# Tuning a minibinder against isopentenyldiphosphate isomerase

The target was isopentenyldiphosphate isomerase from Lactococcus.

Target sequence: MELFDIYDDDRNRTGRTAERNQKLKDGEYQLIVHVNIMNTQNQLLIQQRQPHKQDFPGYWDISVGGGVRAGETSRDAAEREVFEELGLAIDLAETVPYFWIHFPNGFADEYIVHQDLELDMLNLQQTEVQNVKWASYDEVMSMLTEGTFFPYHQSMLELIFSFSEIGEKT

Starting binder: MKKFDRDKLIKLIANAAKILMRKMGSEDPKVELDEKEVDGVPYIVVSAIDDDGKRYEFGISLDDDNIL

Predicted structure:
Amino acid sequence: MELFDIYDDDRNRTGRTAERNQKLKDGEYQLIVHVNIMNTQNQLLIQQRQPHKQDFPGYWDISVGGGVRAGETSRDAAEREVFEELGLAIDLAETVPYFWIHFPNGFADEYIVHQDLELDMLNLQQTEVQNVKWASYDEVMSMLTEGTFFPYHQSMLELIFSFSEIGEKT
Amino acid sequence: MKKFDRDKLIKLIANAAKILMRKMGSEDPKVELDEKEVDGVPYIVVSAIDDDGKRYEFGISLDDDNIL
């Protein structure tokens, strides 16, 4: 049985746990992580959800995401999810989230990992991930408009791509 | 040396505020800006409280290693 720590409004562990998809009460929070893998051409690694998924079957999504299990840190979960879904080992020991979102019942830590990858060398978790590809900002926005990308708020995607552009001047 | 574009940061903060306003379902929420340190890293924090008293926050890292 997979358990997740319940956090309070200040992001302290309460000592209680919840099961996956358990409805949380007001003032209870779960922590999730998103890992956004960007290459040197300012493209986001996107994954395609399997067609049998209950939520958003066949939609494209960011590189990796998942819940932070009981006893894990945000970094632990981010590393684990990338390895599970893509077969890729990353080291986030010196990394903090580029941004986070605090909303009712949840905290989401947003990591950005800058790495060029040979996509055919990845080991995709076939039960969850159908395909991967590199996508530019314009490609992702087109998918969002067409309703084929997980419906994140546009400004979240803008943040991800904007952080990747910061080291380049025009 | 890597530097964060200040004009781009202001735009990102404005977009974070828009995200919060839409999630809250309010056309005129009271949005606040602050600074907060998490694990020794400074963040700019955009926050708001909806009509039911529920808190929303958006933190943007100012760590040179993450921002650069």
């Amino acid at each position: 049985m997979e358990l997740f720590d319940i956090y309070d409004d200040d992001r302290n562990r309460t000592g209680r746990t919840a099961e996956r998809n358990q409805k949380l009460k007001d003032g209870e929070y779960q922590l999730i992580v998103h890992v956004n893998i960007m290459n040197t051409q300012n493209q986001l690694l996107i994954q395609q959800r399997q067609p049998h998924k209950q939520d958003f079957p066949g939609y494209w999504d960011i590189s990796v995401g998942g819940g932070v299990r009981a006893g894990e840190t945000s970094r632990d979960a981010a590393e684990r999810e990338v390895f599970e879904e893509l077969g890729l080992a990353i080291d986030l020991a010196e990394t903090v989230p580029y941004f986070w979102i605090h909303f009712p019942n949840g905290f989401a830590d947003e990591y950005i990992v800058h790495q060029d990858l040979e996509l055919d060398m990845l080991n995709l978790q076939q039960t969850e991930v159908q395909n991967v590809k590199w996508a530019s900002y314009d490609e992702v926005m087109s998918m969002l408009t067409e309703g084929t990308f997980f419906p994140y708020h546009q400004s979240m995607l803008e943040l991800i791509f904007s952080f990747s552009e910061i080291g380049e001047k025009t | 040396m890597k530097k964060f574009d200040r004009d781009k940061l202001i735009k990102l903060i404005a977009n974070a505020a828009k995200i919060l306003m839409r999630k809250m379902g309010s056309e005129d929420p009271k949005v606040e800006l602050d600074e907060k340190e998490v694990d020794g890293v400074p963040y700019i924090v955009v926050s708001a409280i909806d009509d039911d008293g529920k808190r929303y926050e958006f933190g943007i890292s100012l760590d040179d290693d993450n921002i650069l």

Every structure and effect below came from a model's prediction of the interface, not from measurement.

## 1. L12->I

The starting binder served as the first baseline. Its helix residue L12 rested against the target's S162. With L12->I, the predicted interaction was essentially unaffected. Isoleucine also reached target L159 and F163, but those contacts brought no clear benefit, and leucine stayed.

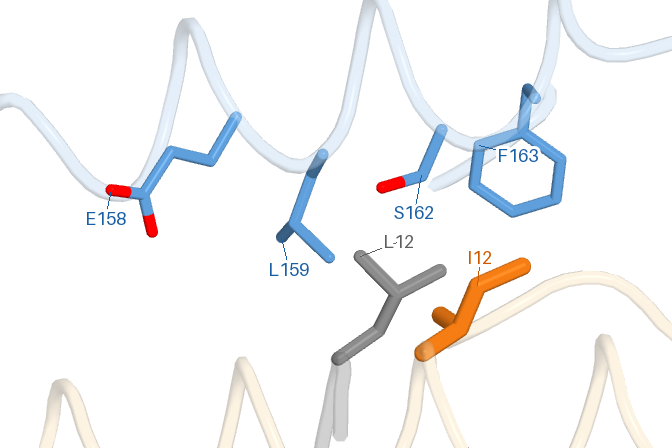
L12->I, with the old side chain gray, the new one orange, and target residues E158, L159, S162 and F163 blue. The close-ups each come from a single predicted structure, whose polar contacts are dashed; the text follows the consensus of the predictions, so the two can differ.

## 2. I19->F

Further along the binder's helix, I19 touched target S155. Introducing I19->F kept the predicted affinity about level. The ring added contacts with target I101, H153 and M156, suggesting room for extra bulk but little reward for it. The baseline stood.

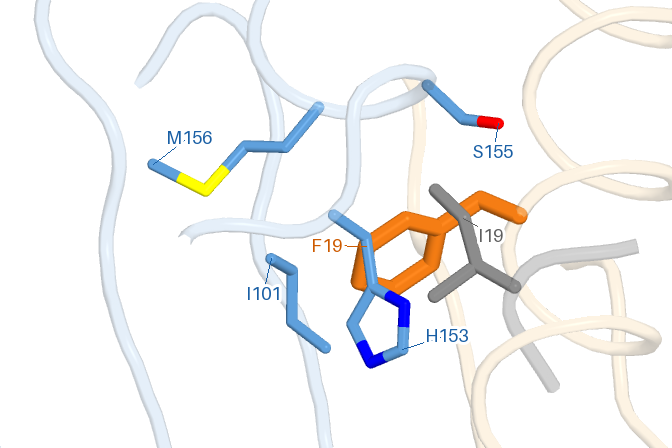
I19->F beside target I101, H153, S155 and M156.

## 3. Y43->M

On the binder's second strand, Y43 hydrogen-bonded to the backbone of target P97 and leaned on W100. The Y43->M mutant showed poorer predicted binding. It could not be placed reliably on the target, perhaps because methionine offers neither the hydroxyl nor the flat ring.

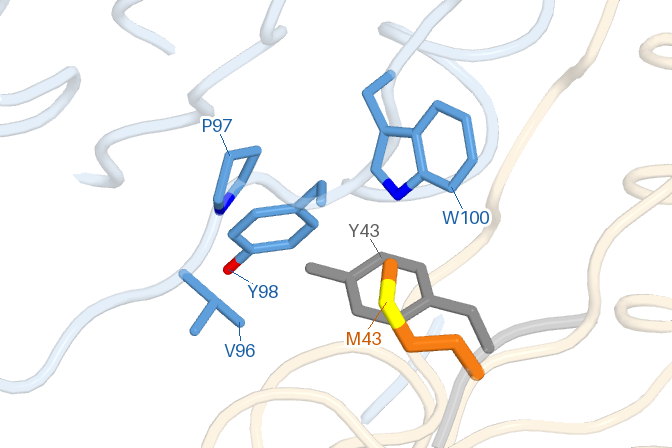
Y43->M near target V96, P97, Y98 and W100.

## 4. D5->A, K8->A and E57->Y

Binder loop residue D5 had no lasting target contact, and helical K8 only grazed the target's S162. E57, on the third strand, lay against target H102, their backbones hydrogen-bonded. The modelled interaction suffered badly with these substitutions. No dependable binding arrangement emerged, and no single change could be blamed.

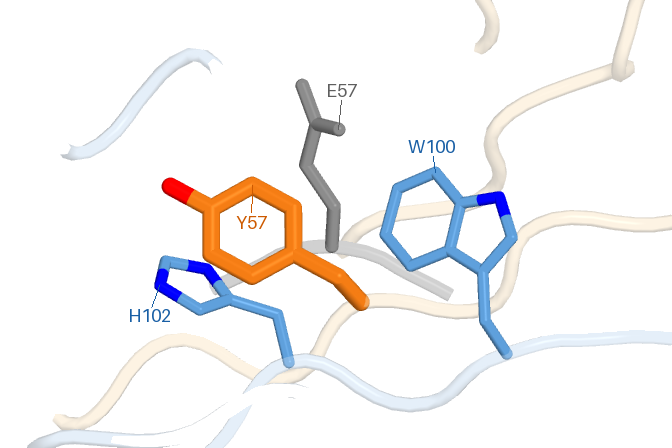
E57->Y with target W100 and H102.

## 5. I60->H

The binder's third strand set I60 against target F163. Introducing I60->H sharply lowered the predicted affinity and left the binder's placement uncertain. A polar ring was probably a poor substitute for hydrocarbon beside that phenylalanine.

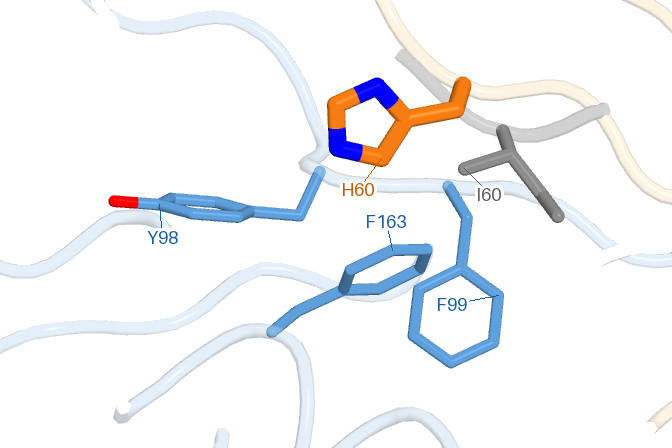
I60->H near target Y98, F99 and F163.

## 6. S61->V

Next on that strand, S61 touched target Y98 and paired with its backbone. The S61->V mutant showed far better predicted binding and became the baseline.

Valine kept the same contacts, so these alone did not explain the gain. Its branched side chain favors strand geometry and may have steadied the pairing. Elsewhere, binder I19 reached target M156, and binder K23 met target I101 and F103.

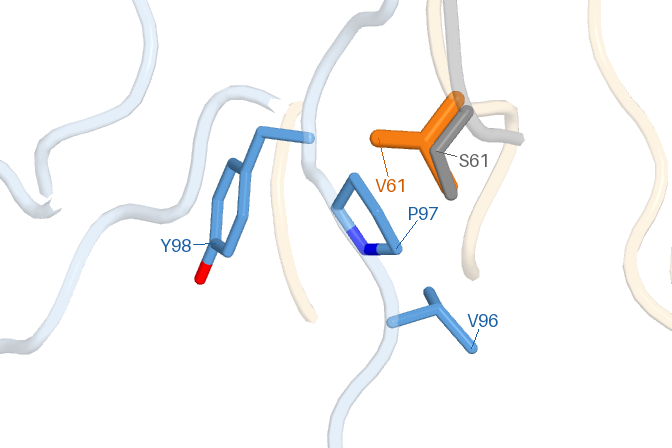
S61->V beside target V96, P97 and Y98.

## 7. Y56->R

Y56, also on the binder's third strand, lay against target F103 and P104. The computed interaction suffered with Y56->R. Arginine kept both neighbors and hydrogen-bonded to target Y29, but binder R55 lost its salt bridges to target D9 and D10. That disruption may have outweighed the new bond.

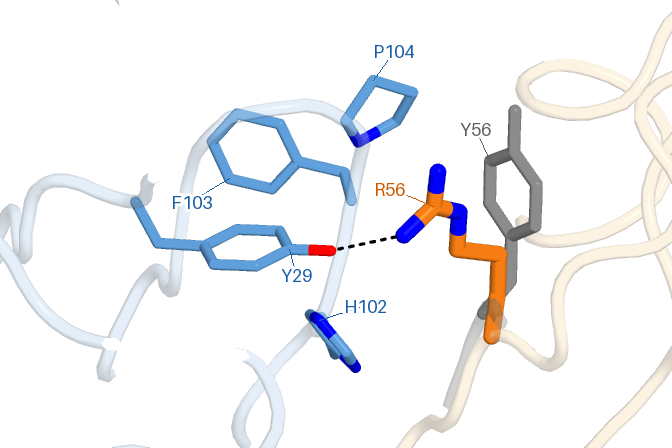
Y56->R among target Y29, H102, F103 and P104.

## 8. L12->D, E57->M and I67->V

In the baseline, L12 touched target L159 and F163, E57 met target W100 and H102, and loop residue I67 had no consistent partner. Introducing these substitutions greatly lowered the expected affinity.

The binder shifted: D12 lost steady contact, M57 kept only target H102, and V67 remained unengaged. A charge facing a hydrophobic patch was a plausible cause, though it was not tested alone.

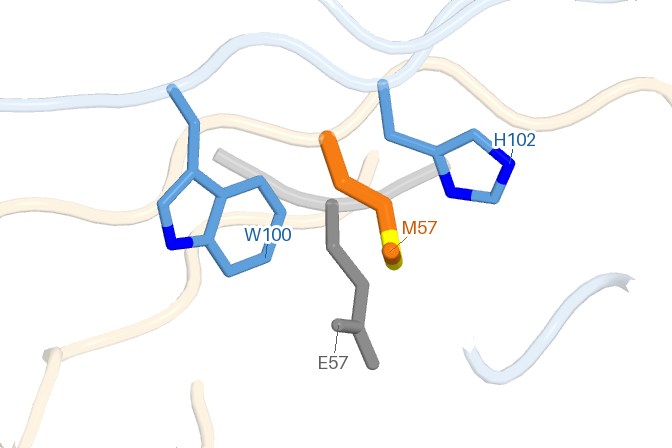
E57->M next to target W100 and H102.

## 9. N15->L

On the binder's helix, N15 hydrogen-bonded to target S155 and touched L159. The N15->L mutant showed better predicted binding and was carried forward. Leucine gave up the hydrogen bond and nestled against target S155, E158 and L159, suggesting that nonpolar coverage mattered more here. Binder K8 and K11 also gained hydrogen bonds to the target.

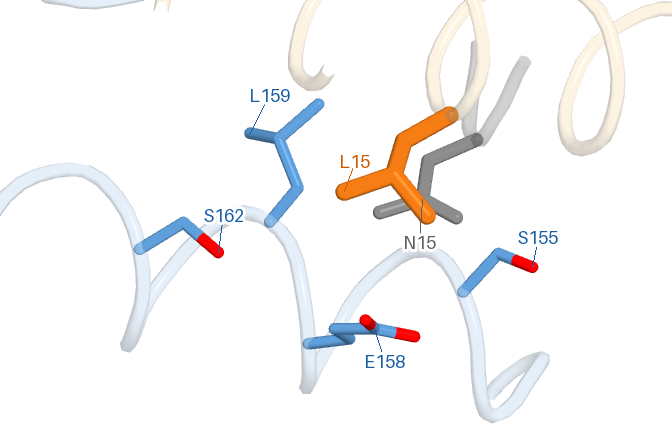
N15->L beside target S155, E158, L159 and S162.

## 10. Y43->F, V61->W and N66->K

Binder Y43 still engaged target P97 and W100, V61 paired with target Y98, and loop residue N66 brushed target T95 and V96. The predicted interaction suffered severely in this mutant, and no trustworthy placement was found. Losing the tyrosine hydroxyl or crowding the strand with tryptophan could have contributed, but the effects were inseparable.

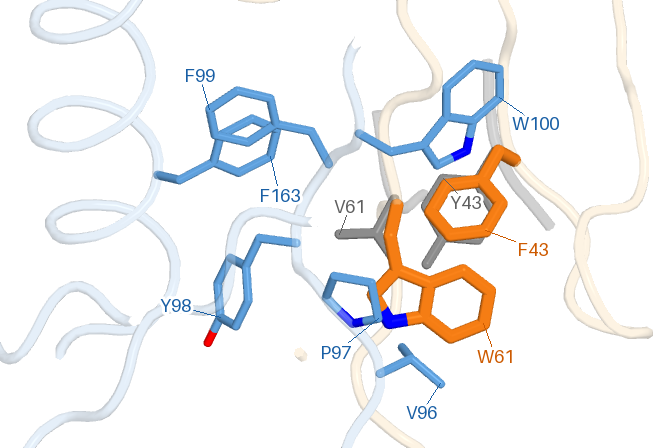
V61->W and Y43->F with target V96 through W100 and F163.

## 11. F58->L

From the binder's third strand, F58 reached a hydrophobic patch formed by target F99, I101 and L159. Introducing F58->L roughly preserved the computed affinity. Leucine no longer reached L159, but binder L12 and I19 picked up that contact, possibly compensating. The baseline retained phenylalanine.

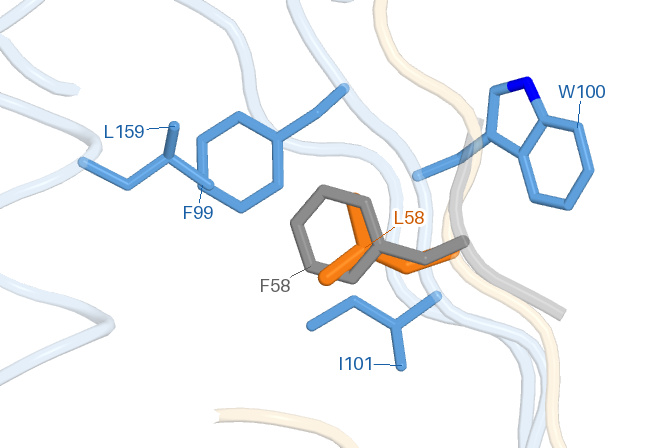
F58->L among target F99, W100, I101 and L159.

## 12. K18->Q, R22->H and K23->M

Along the binder's helix, K18 skimmed target S155, R22 touched target H153, and K23 lay across target I101 and F103. This mutant showed better predicted binding, and all three substitutions entered the baseline.

Q18 hydrogen-bonded to target S155, while H22 and M23 kept their predecessors' partners. Methionine plausibly suited its nonpolar neighbors better than charged lysine did, but the gain could be credited only to the set.

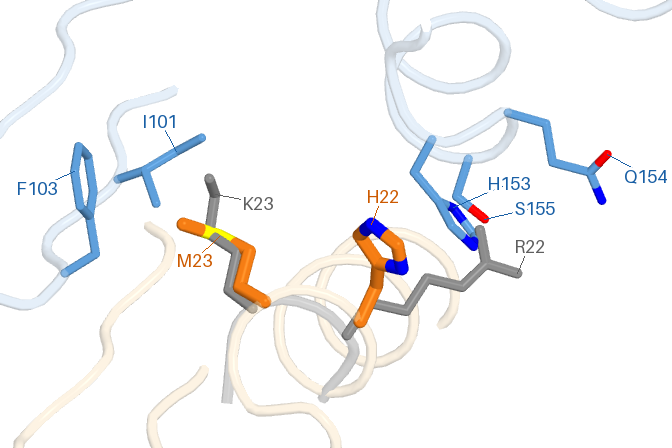
K23->M and R22->H near target I101, F103, H153, Q154 and S155.

## 13. L15->T

The baseline's helical L15 spanned target S155, E158 and L159. With L15->T, the modelled interaction suffered heavily. Threonine reached only S155, and binder K11 and R55 lost polar contacts. Both asparagine and leucine had reached target L159, so threonine was probably too short for this site.

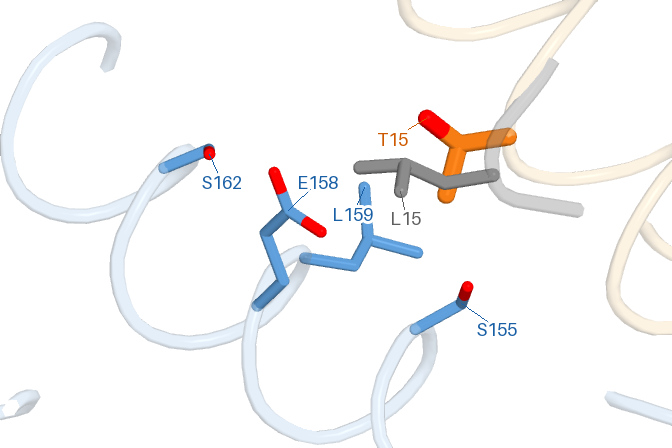
L15->T beside target S155, E158, L159 and S162.

## 14. F58->Y

Binder F58 still sat among target F99, I101 and L159. Introducing F58->Y lowered the predicted affinity steeply. Tyrosine touched the same residues, leaving no lost contact to explain the drop. Since leucine had been tolerated, the likely cost was forcing a polar hydroxyl into a snug, oily site.

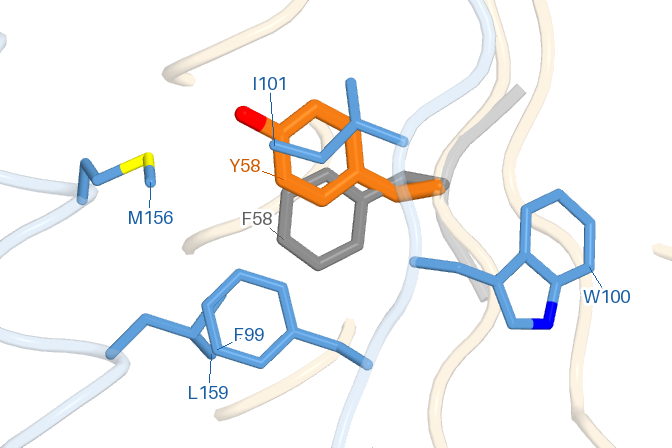
F58->Y among target F99, W100, I101, M156 and L159.

## 15. Y56->R

In the updated baseline, strand residue Y56 still rested on target F103 and P104. The Y56->R mutant again showed poorer predicted binding. Arginine hydrogen-bonded to target Y29 and H102, and binder K54 gained a salt bridge to target D9, but binder R55 lost its own. As before, K54 also left target P104, suggesting that arginine unsettled its neighbors.

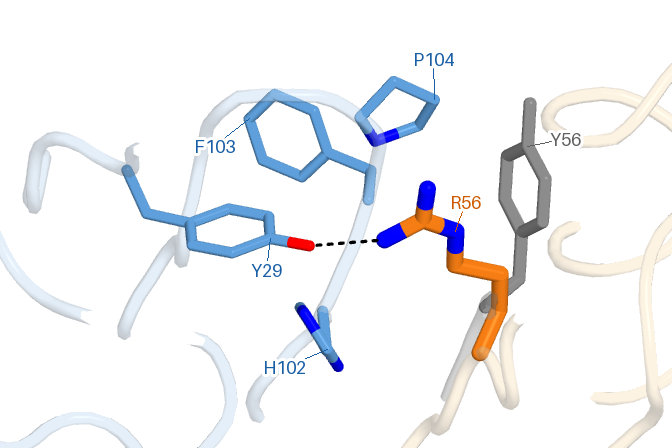
Y56->R with target Y29, H102, F103 and P104.

## 16. M23->Q

M23, on the binder's helix, covered target I101 and F103. The computed interaction suffered with M23->Q. Glutamine made only glancing contact with those residues and P104. As the two side chains are similar in length, polarity was the likelier problem.

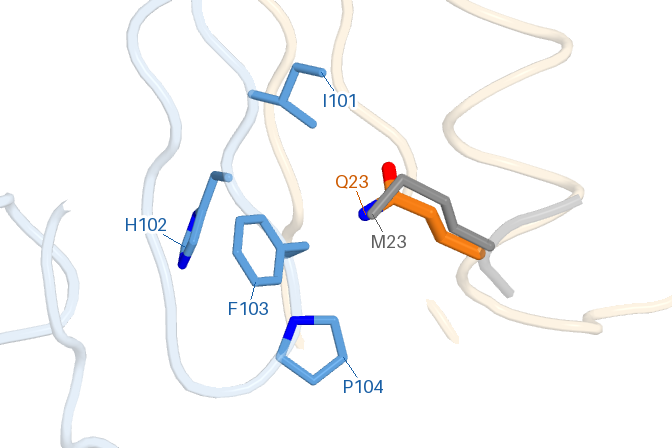
M23->Q near target I101, H102, F103 and P104.

## 17. K11->N

The binder's helical K11 lay along target E158 and hydrogen-bonded to S162. Introducing K11->N left the expected affinity about the same, and the baseline stood. Asparagine merely brushed S162, implying that lysine's contacts had contributed little.

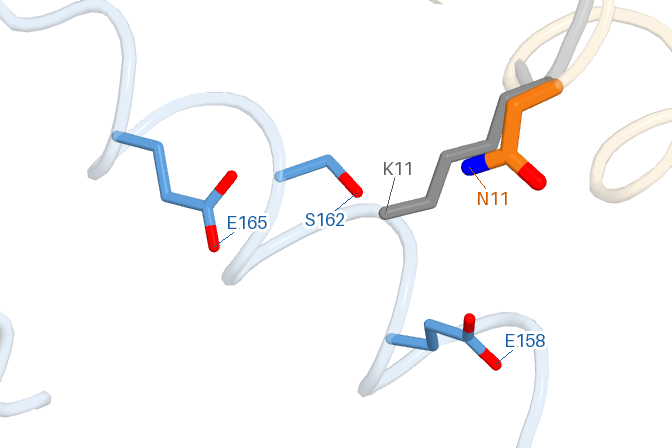
K11->N beside target E158, S162 and E165.

## 18. K2->M, K8->E and F58->L

Binder loop residue K2 had no regular partner. Helical K8 formed a salt bridge with target E165 and touched I166, while strand residue F58 met target F99, I101 and L159. The mutant showed essentially unchanged predicted binding and was not kept.

M2 reached target Y98, F163 and G167. E8 stayed on I166 and switched its salt bridge to target K169, and L58 retained phenylalanine's partners. The substitutions may each have been neutral, or may have offset one another.

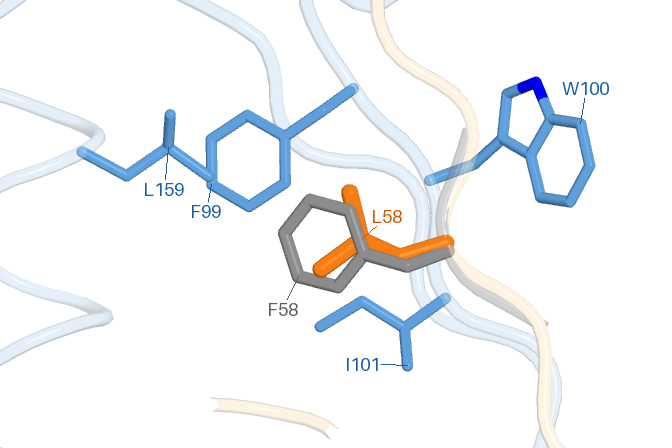
F58->L with target F99, W100, I101 and L159.

## What the predictions favored

The best design combined S61->V, N15->L, K18->Q, R22->H and K23->M. It was predicted to bind far better than the start, with a confidently modelled interface.

Final binder: MKKFDRDKLIKLIALAAQILMHMMGSEDPKVELDEKEVDGVPYIVVSAIDDDGKRYEFGIVLDDDNIL

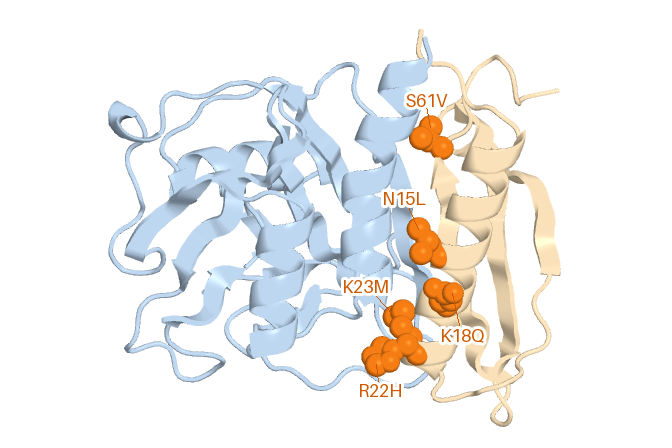
The final complex, with the target pale blue, the binder pale orange, and side chains that differ from the start as orange spheres.

The predictions favored a binder strand whose residues 57, 59 and 61 paired with the backbone of target H102, W100 and Y98. Along that strand, they preferred tyrosine at 56, phenylalanine or leucine at 58, isoleucine at 60 and valine at 61. On the neighboring strand, they favored a tyrosine at 43, bridging target P97 and W100.

On the binder's helix, they favored nonpolar side chains with enough reach: leucine at 15 for target L159, and methionine at 23 for target I101 and F103. Positions 12 and 19 tolerated the hydrophobic swaps tried, and 11 did not need its lysine.

The predictions argued against polar or charged groups at binder positions 58 and 60, and possibly 12. They also disfavored threonine at 15, glutamine at 23 and arginine at 56. Matching the target's hydrophobic surface appeared to matter more than simply adding contacts or hydrogen bonds.